# Nanobody replacements against the ribonuclease P protein component

The target is the ribonuclease P protein component from Alphaproteobacteria.

Target sequence: MINKIRLRKDFINIQNNGNKNVCSSFIIQSYKNNSHNQPSRFGFTASKKVGGAVVRNKAKRRMRELVYSLKDRFKEFGYDYVLIARKNIVDKKFEDLKKDLNNTLKKMFP

Starting nanobody, numbered sequentially like the target: EVQLVESGGGLVQAGGSLRLSCVASGIILSEGLTAWYRQPPGNERDWVATIKKSKIGYADSVKGRFTVSRDNAKNTLYLQMNSLEPEDTATYYCWDSRKDIWGQGTLVTVSS

Predicted starting complex, target first:
């Protein structure tokens, strides 16, 4: 995603003030920011609990691809989204991850 | 193949005007969200303006001075930049959210 969340303060703000939706393989934090006409931003994180550096990079890549596959389901403006990897994201079938994300987004944006 | 090609950059004195163009091929700009970004020397890319259908948005720093528009027949995005300031010096990029595609950029230098 082109409009990345880059500043640590922004990740902390989203963690503290955003909504949290938990799936088995990832967590989505969402925060409606005050920049109503700015394109939504995305951040991807994976802690050491997920694995070593290679595993964490694979997890981040899978989450980026997942978001891209359902890009039309995200709000295009005014949101900050952080996807946080959980340990089984690298092994779960992509089609199942896609289903989980789609269901989560339906709950977030009926 | 999707391509975005920016043009219209150059050297201009403060208070001047420039019009940037972004010609798209392989994608129809009127059907999606497109935007202008800029990267000042030594800094990160910043959002400038967005257009989707009739919805248009501007960063506070350019509001009232810049105007984004689109020519659907030419599949071209425009950025009219007026009352330019030295702080507007940057490489300007065209972007489409659907394909996450960037152009090569066009350099705008505003001298005082």
């Amino acid at each position: 995603m082109i409009n990345k969340i880059r500043l640590r303060k922004d990740f902390i703000n989203i963690q503290n003030n955003g909504n949290k939706n938990v799936c088995s393989s990832f967590i989505i934090q969402s925060y409606k920011n005050n920049s109503h006409n700015q394109p939504s931003r995305f951040g991807f994180t994976a802690s050491k609990k997920v694995g070593g550096a290679v595993v964490r990079n694979k997890a981040k890549r899978r989450m980026r691809e997942l978001v891209y596959s359902l890009k039309d389901r995200f709000k295009e403006f005014g949101y900050d989204y952080v996807l946080i990897a959980r340990k089984n994201i690298v092994d779960k079938k992509f089609e199942d991850l896609k289903k989980d994300l789609n269901n989560t987004l339906k709950k977030m944006f009926p | 193949e999707v391509q975005l090609v920016e043009s219209g950059g150059g050297l201009v004195q403060a208070g001047g005007s420039l019009r940037l163009s972004c010609v798209a091929s392989g994608i129809i700009l009127s059907e999606g969200l497109t935007a202008w970004y800029r990267q000042p020397p030594g800094n990160e890319r910043d959002w400038v303006a967005t257009i989707k259908k009739s919805k248009i948005g501007y960063a506070d720093s350019v509001k009232g001075r810049f105007t984004v528009s689109r020519d659907n027949a030419k599949n071209t995005l425009y950025l009219q930049m007026n009352s330019l300031e030295p702080e507007d010096t940057a490489t300007y990029y065209c972007w489409d959210s659907r394909k996450d595609i960037w152009g090569q950029g066009t350099l705008v230098t505003v001298s005082s």

All structures and changes in binding here are predictions rather than measurements.

## CDR2 and CDR3 near the target's Asn37 and Pro39

What happens to the nanobody with histidine in place of Gly57, valine in place of Trp95 and tryptophan in place of Arg98? On the target, Gly57 grazes Asn37, Trp95 rests on Pro39, and Arg98 makes a backbone hydrogen bond with Tyr68.

The mutant is expected to be a weaker binder than the baseline, the best design so far, and is dropped. It has no reliable pose, so its contacts are unknown, but valine may be too small to cover the proline.

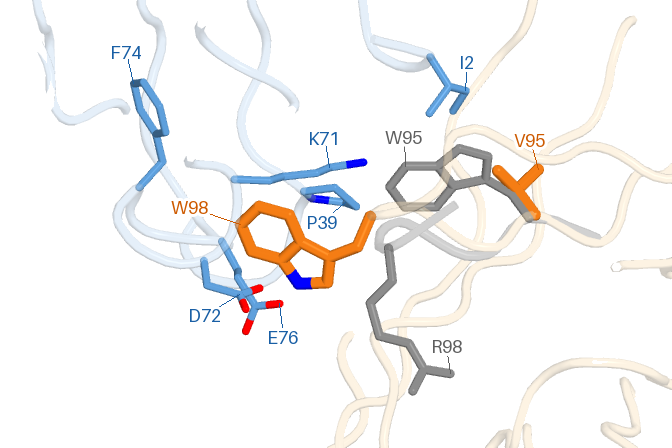
Trp98 and Val95, overlaid on the baseline pose near the target's Pro39 and Lys71, with old side chains gray, new ones orange and target residues blue. The close-ups each come from a single predicted structure, whose polar contacts are dashed; the discussion ignores those that don't recur across predictions.

How does the nanobody fare with isoleucine in place of Thr50 and leucine in place of Trp95? Thr50 hydrogen-bonds to the target's Asn37 backbone and touches Phe77, while Trp95 covers Pro39.

The modelled interface deteriorates, leaving the baseline unchanged. The pose is uncertain, but isoleucine lacks threonine's hydroxyl, and leucine lacks the aromatic face that suits a proline ring. Either loss could matter.

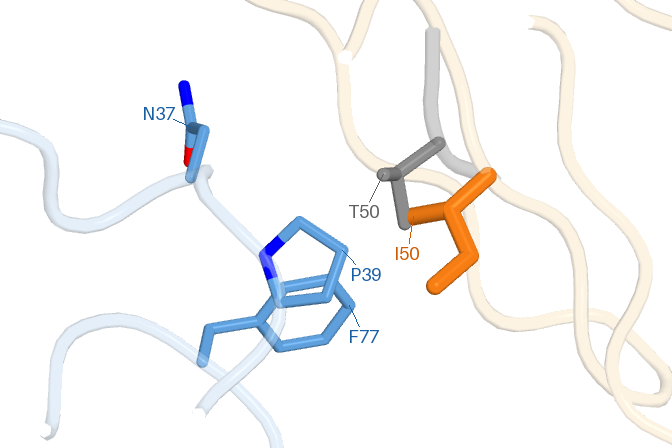
Isoleucine in place of Thr50, with the target's Asn37, Pro39 and Phe77.

## CDR1 and the neighboring loops

What follows from threonine in place of Leu33 and arginine in place of Ser97? Leu33 lies against the target's Glu76 and Phe77, and Ser97 has a backbone hydrogen bond with its Lys71.

The pair is predicted to be very harmful and is discarded. With no dependable pose, one can only suspect that arginine is too bulky here or is repelled by that lysine.

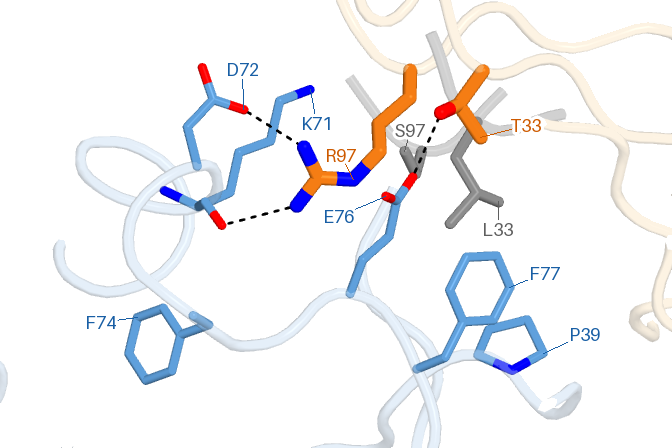
Thr33 and Arg97, with the target's Lys71, Glu76 and Phe77.

What about leucine in place of Ile56 and leucine in place of Ser97? Ile56 only brushes the target's Asn37, whereas Ser97 has the backbone bond with Lys71.

This mutant is computed to be unfavorable, so the baseline stays. Its placement is unresolved. Since leucine is uncharged, size may be the problem it shares with arginine at position 97.

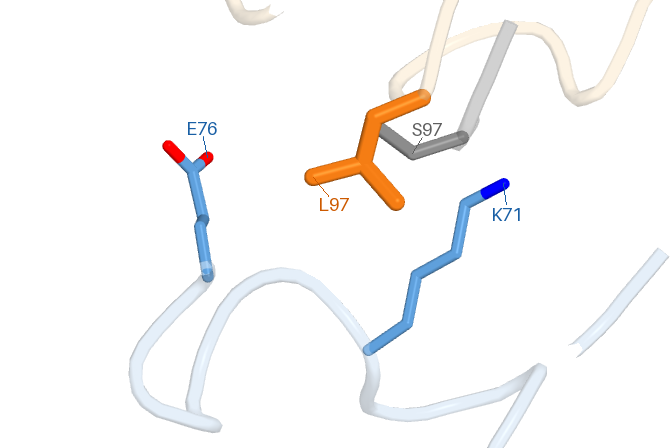
Leucine in place of Ser97, beside the target's Lys71 and Glu76.

What is the effect of isoleucine in place of Leu33, threonine in place of Ile56 and tyrosine in place of Arg98? The original residues meet the target at Glu76 and Phe77, faintly at Asn37, and through a backbone bond at Tyr68, respectively.

The mutant is expected to be a much weaker binder and is set aside. No trustworthy contacts explain why, although branching close to the backbone could make isoleucine fit differently from leucine.

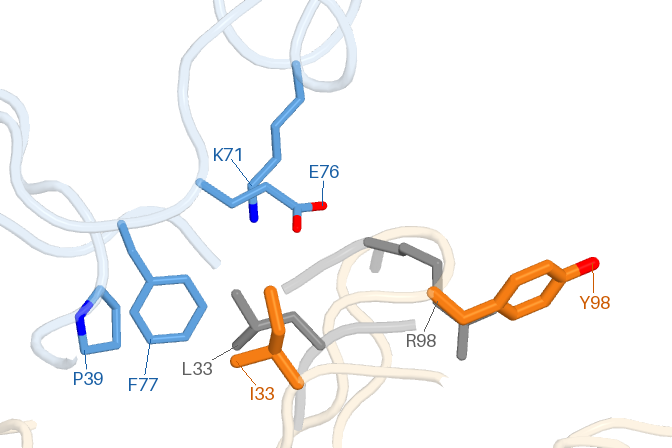
Ile33 and Tyr98, with the target's Lys71, Glu76 and Phe77.

How does the interface respond to arginine in place of Leu33 and threonine in place of Asp100? Leu33 leans on the target's Glu76 and Phe77. Asp100, in CDR3, touches its Met1 and Ile2 and hydrogen-bonds to the Ile2 backbone.

The modelled interface deteriorates, and neither replacement is kept. Arginine could in principle pair with Glu76, but no settled pose supports that, and threonine may lose aspartate's bond.

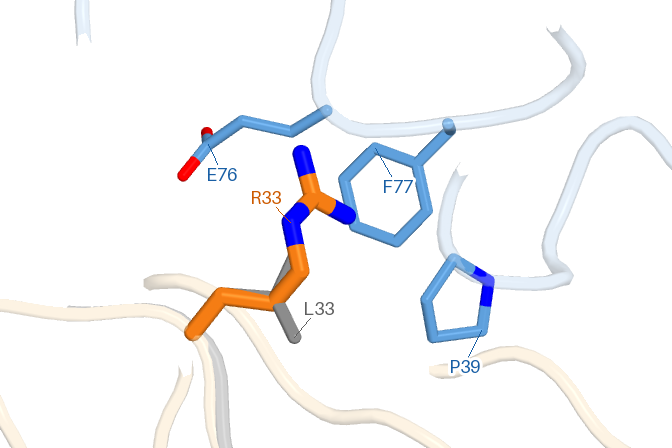
Arg33, overlaid on the baseline pose beside the target's Pro39, Glu76 and Phe77.

What if arginine in place of Leu33 comes with lysine in place of Arg98? These change the contact with the target's Glu76 and Phe77 and the residue whose backbone bonds with Tyr68.

The combination is predicted to be harmful, and the baseline holds. The pose is again unclear. Lysine preserves the charge at 98, which casts some suspicion on Arg33 without isolating it.

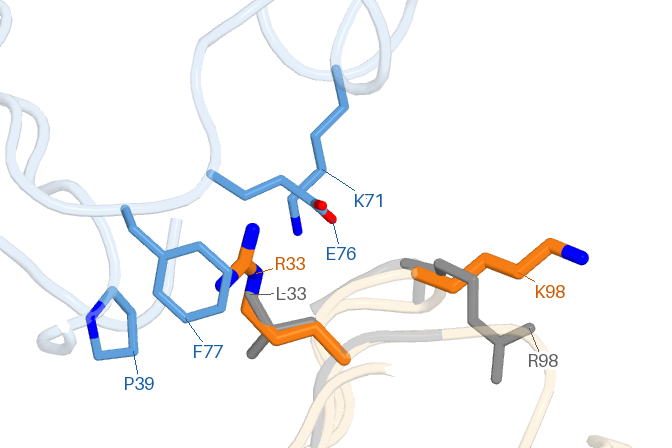
Arg33 and Lys98, overlaid on the baseline pose near the target's Lys71, Glu76 and Phe77.

What comes of threonine in place of Ile56 and threonine in place of Gly57? Both CDR2 residues make only glancing contact with the target's Asn37.

The mutant is computed to be unfavorable and is dropped. It cannot be placed reliably, and such faint original contacts explain little. A branched side chain at 57 might crowd the site or strain the loop.

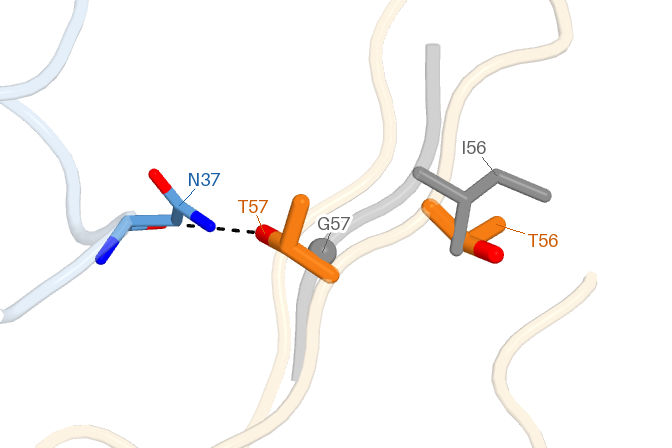
Thr56 and Thr57, beside the target's Asn37.

What results from lysine in place of Leu33 and alanine in place of Lys52? Both original residues press on the target's Glu76 and Phe77, and Lys52, in CDR2, also forms a salt bridge with Glu76.

The modelled interface deteriorates sharply, so the baseline remains. No credible pose emerges. Altering both residues may strip too much from one patch, with the relocated positive charge failing to compensate.

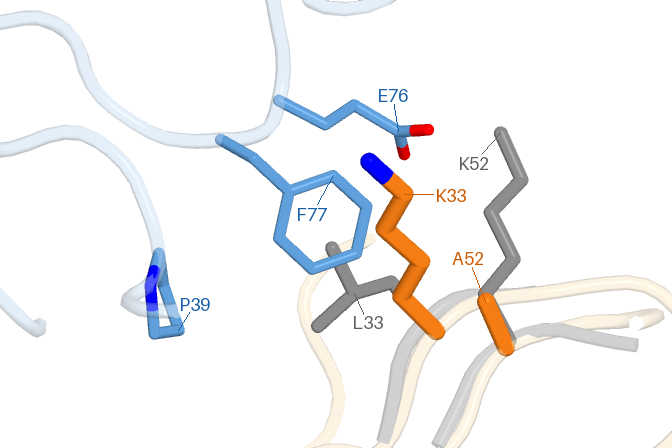
Lys33 and Ala52, overlaid on the baseline pose near the target's Glu76 and Phe77.

Where do isoleucine in place of Leu33, aspartate in place of Ser54 and threonine in place of Ile56 lead? Leu33 meets the target's Glu76 and Phe77, Ser54 has no lasting contact, and Ile56 skims Asn37.

The mutant is expected to be a weaker binder, has no firm pose and is discarded. The predicted loss is smaller than when Ile33 and Thr56 came with Tyr98, suggesting that Tyr98 adds harm or Asp54 offsets some.

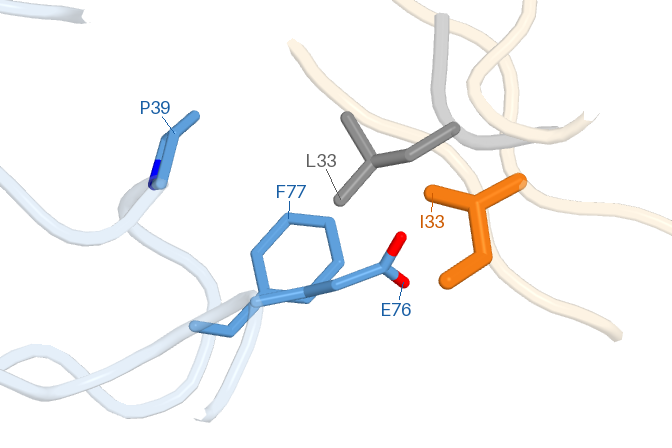
Isoleucine in place of Leu33, with the target's Pro39, Glu76 and Phe77.

What happens with tryptophan in place of Leu33 and asparagine in place of Arg98? Leu33 sits on the target's Glu76 and Phe77, and Arg98 supplies the backbone bond with Tyr68.

The replacements are predicted to be harmful and are not kept. The pose is too uncertain to show a cause, though tryptophan may overfill leucine's space.

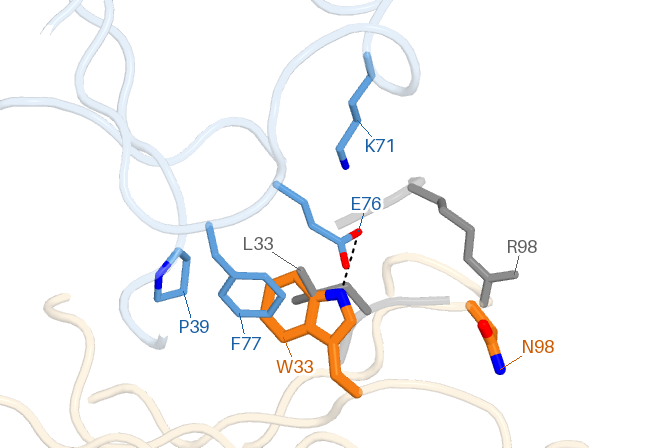
Trp33 and Asn98, with the target's Lys71, Glu76 and Phe77.

## CDR3 and the target's N-terminus

How does the nanobody fare with phenylalanine in place of Trp95 and tryptophan in place of Asp100? Trp95 rests on the target's Pro39, while Asp100 touches Met1 and Ile2 and bonds to the Ile2 backbone.

The modelled interface improves, and this mutant becomes the baseline. Phe95 keeps the Pro39 contact and adds the target's Asn3. Trp100 forms a backbone-to-backbone hydrogen bond with Met1 and nestles against Ile2, strand residue Phe42 and helix residues Val67, Tyr68 and Lys71. That largely hydrophobic patch plausibly suits a broad ring better than aspartate or threonine, though neither replacement is tested alone. Elsewhere, the nanobody's Tyr37 reaches Pro39, Ser97 hydrogen-bonds to Glu76, and Lys52 stops packing against Glu76.

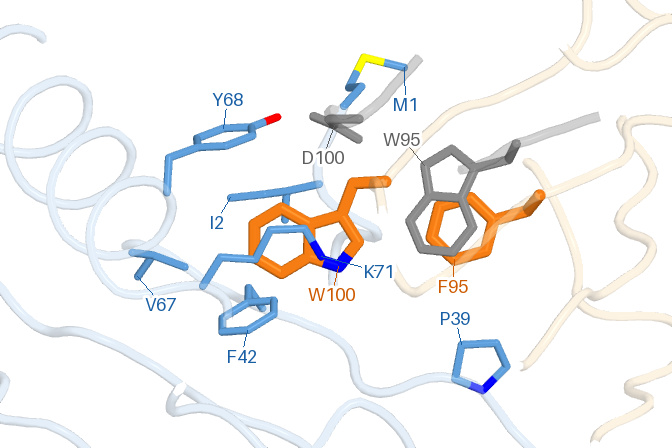
Trp100 and Phe95, among the target's Met1, Ile2, Pro39, Phe42, Val67, Tyr68 and Lys71.

## Around the target's Glu76 and Lys71

What is the effect of methionine in place of Leu33 and asparagine in place of Lys52? In this baseline, Leu33 touches the target's Pro39 and Phe77, and Lys52 retains its salt bridge with Glu76.

The pair is predicted to be harmless, but brings no clear gain and is not adopted. Met33 spans Pro39, Glu76 and Phe77, Asn52 only grazes Phe77, and the nanobody's Trp102 reaches Asn3. Either the added packing offsets the lost salt bridge, or that bridge matters little.

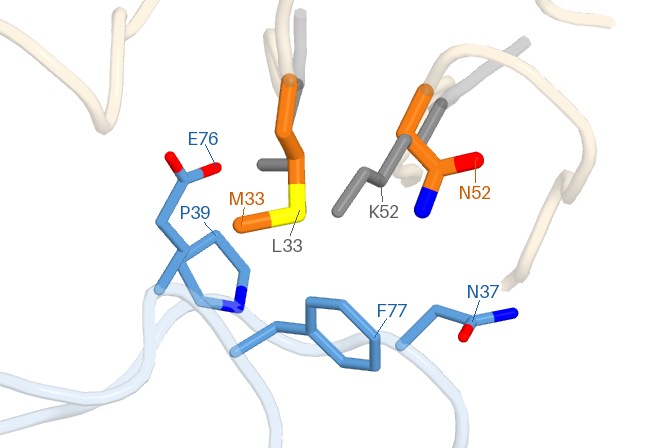
Met33 and Asn52, with the target's Asn37, Pro39, Glu76 and Phe77.

What about glutamine in place of Leu33 and arginine in place of Lys99? Leu33 lies on the target's Pro39 and Phe77, and Lys99, in CDR3, hardly reaches its Lys71.

The mutant is computed to be strongly unfavorable, and the baseline stands. Without a dependable pose the cause stays open: glutamine may fit poorly, or arginine may bring positive charge closer to Lys71.

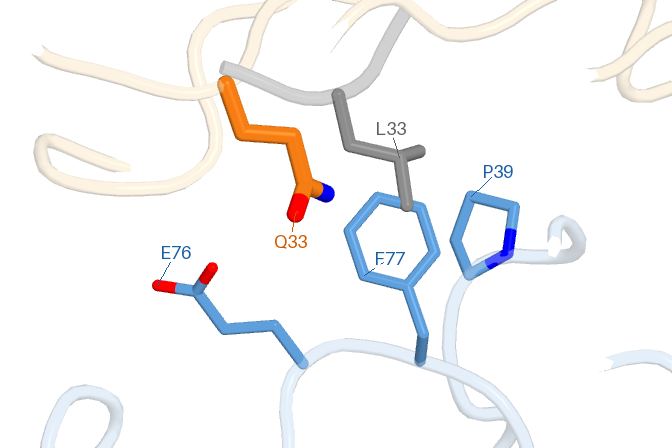
Glutamine in place of Leu33, with the target's Pro39, Glu76 and Phe77.

What follows from serine in place of Gly32, alanine in place of Gly57 and glutamate in place of Lys99? Gly32, in CDR1, has no persistent target contact, while Gly57 brushes the target's Asn37 and Lys99 its Lys71.

The mutant is expected to be a stronger binder, and all three replacements enter the baseline. Ser32 still makes no stable contact, Ala57 settles against Asn37, and Glu99 forms a salt bridge with Lys71. A well-placed methyl group and the charge reversal may both help. The nanobody's Trp102 also gains Asn3, although Thr50 loses its packing on Asn37, Lys52 its salt bridge and Arg98 a backbone bond with Lys71.

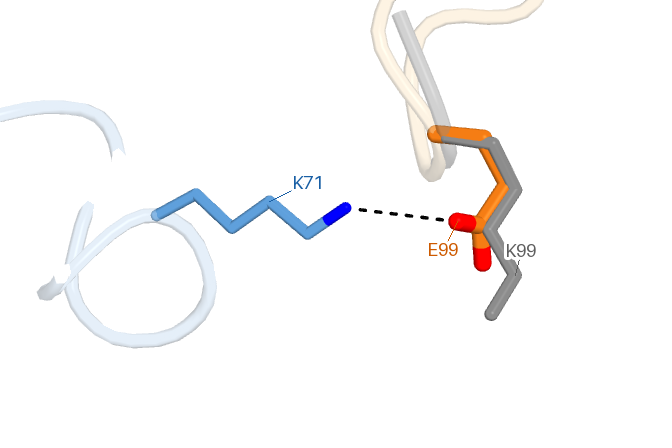
Glutamate in place of Lys99, beside the target's Lys71.

How does the interface respond to asparagine in place of Leu33 and glycine in place of Glu99? Leu33 now touches the target's Pro39, Glu76 and Phe77, and Glu99 holds the salt bridge with Lys71.

The modelled interface improves greatly, and both replacements are kept. Asn33 hydrogen-bonds to Glu76 while lying against it and Phe77, and Gly99 scarcely meets Lys71. The nanobody's Lys52 gains a bond to the His36 backbone and contact with Phe77, and Ser97 packs against Glu76. The short amide may be well placed for Glu76, and glycine may let CDR3 settle, but their shares cannot be separated. The salt bridge at 99 appears dispensable.

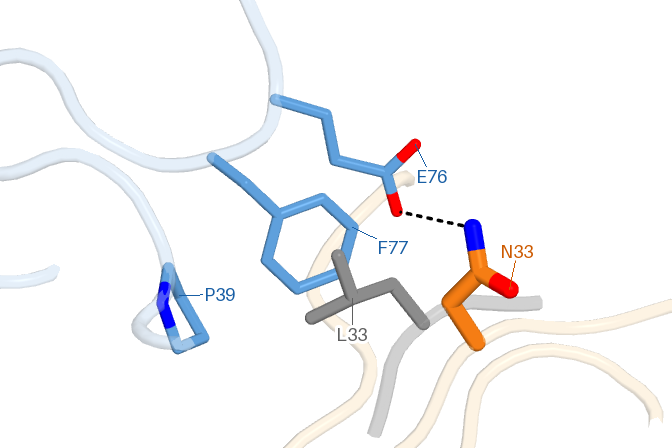
Asparagine in place of Leu33, with the target's Pro39, Glu76 and Phe77.

## The interface as a whole

The best design carries Ser32, Asn33, Ala57, Phe95, Gly99 and Trp100. It has a confidently modelled interface and is expected to be a much stronger binder than the starting nanobody.

Final sequence: EVQLVESGGGLVQAGGSLRLSCVASGIILSESNTAWYRQPPGNERDWVATIKKSKIAYADSVKGRFTVSRDNAKNTLYLQMNSLEPEDTATYYCFDSRGWIWGQGTLVTVSS

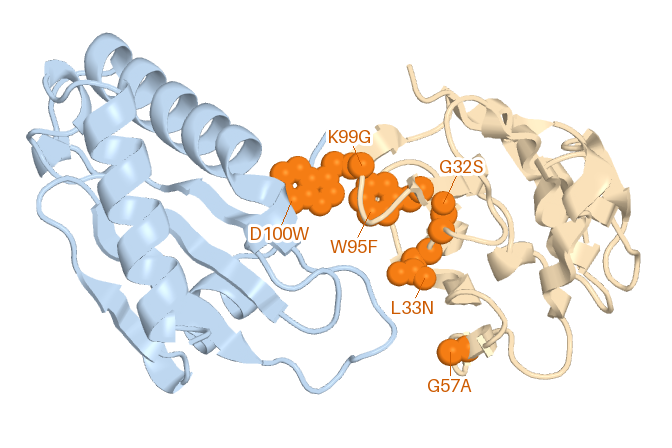
The final complex, with the target pale blue, the nanobody pale orange and side chains that differ from the start as orange spheres.

The predictions favor a large aromatic residue at nanobody position 100, against the target's Ile2, Phe42 and helix, and an aromatic ring at 95 over Pro39. Around the target's Glu76 and Phe77, they favor compact hydrogen-bonding residues, Asn33 and Ser97, alongside the backbone bond from Arg98. Near the target's Asn37, the favored design uses a small Ala57 and hydrogen bonds from Thr50 and Lys52. Its framework contributes too: Tyr37 bonds to the target's Asn3, Glu44 pairs with Arg6, Trp47 covers Asn37 and Gln38, and Trp102 meets Met1 and Asn3.

Because replacements always come in groups, the cautions are tentative. The predictions disfavor positive charge at nanobody position 99, larger residues at 57 or 97, aliphatic residues at 95, and the replacements tried at 50, 56 and 98. At 33, they disfavor mutants carrying basic, beta-branched or very bulky side chains, and even glutamine, so polarity alone seems insufficient.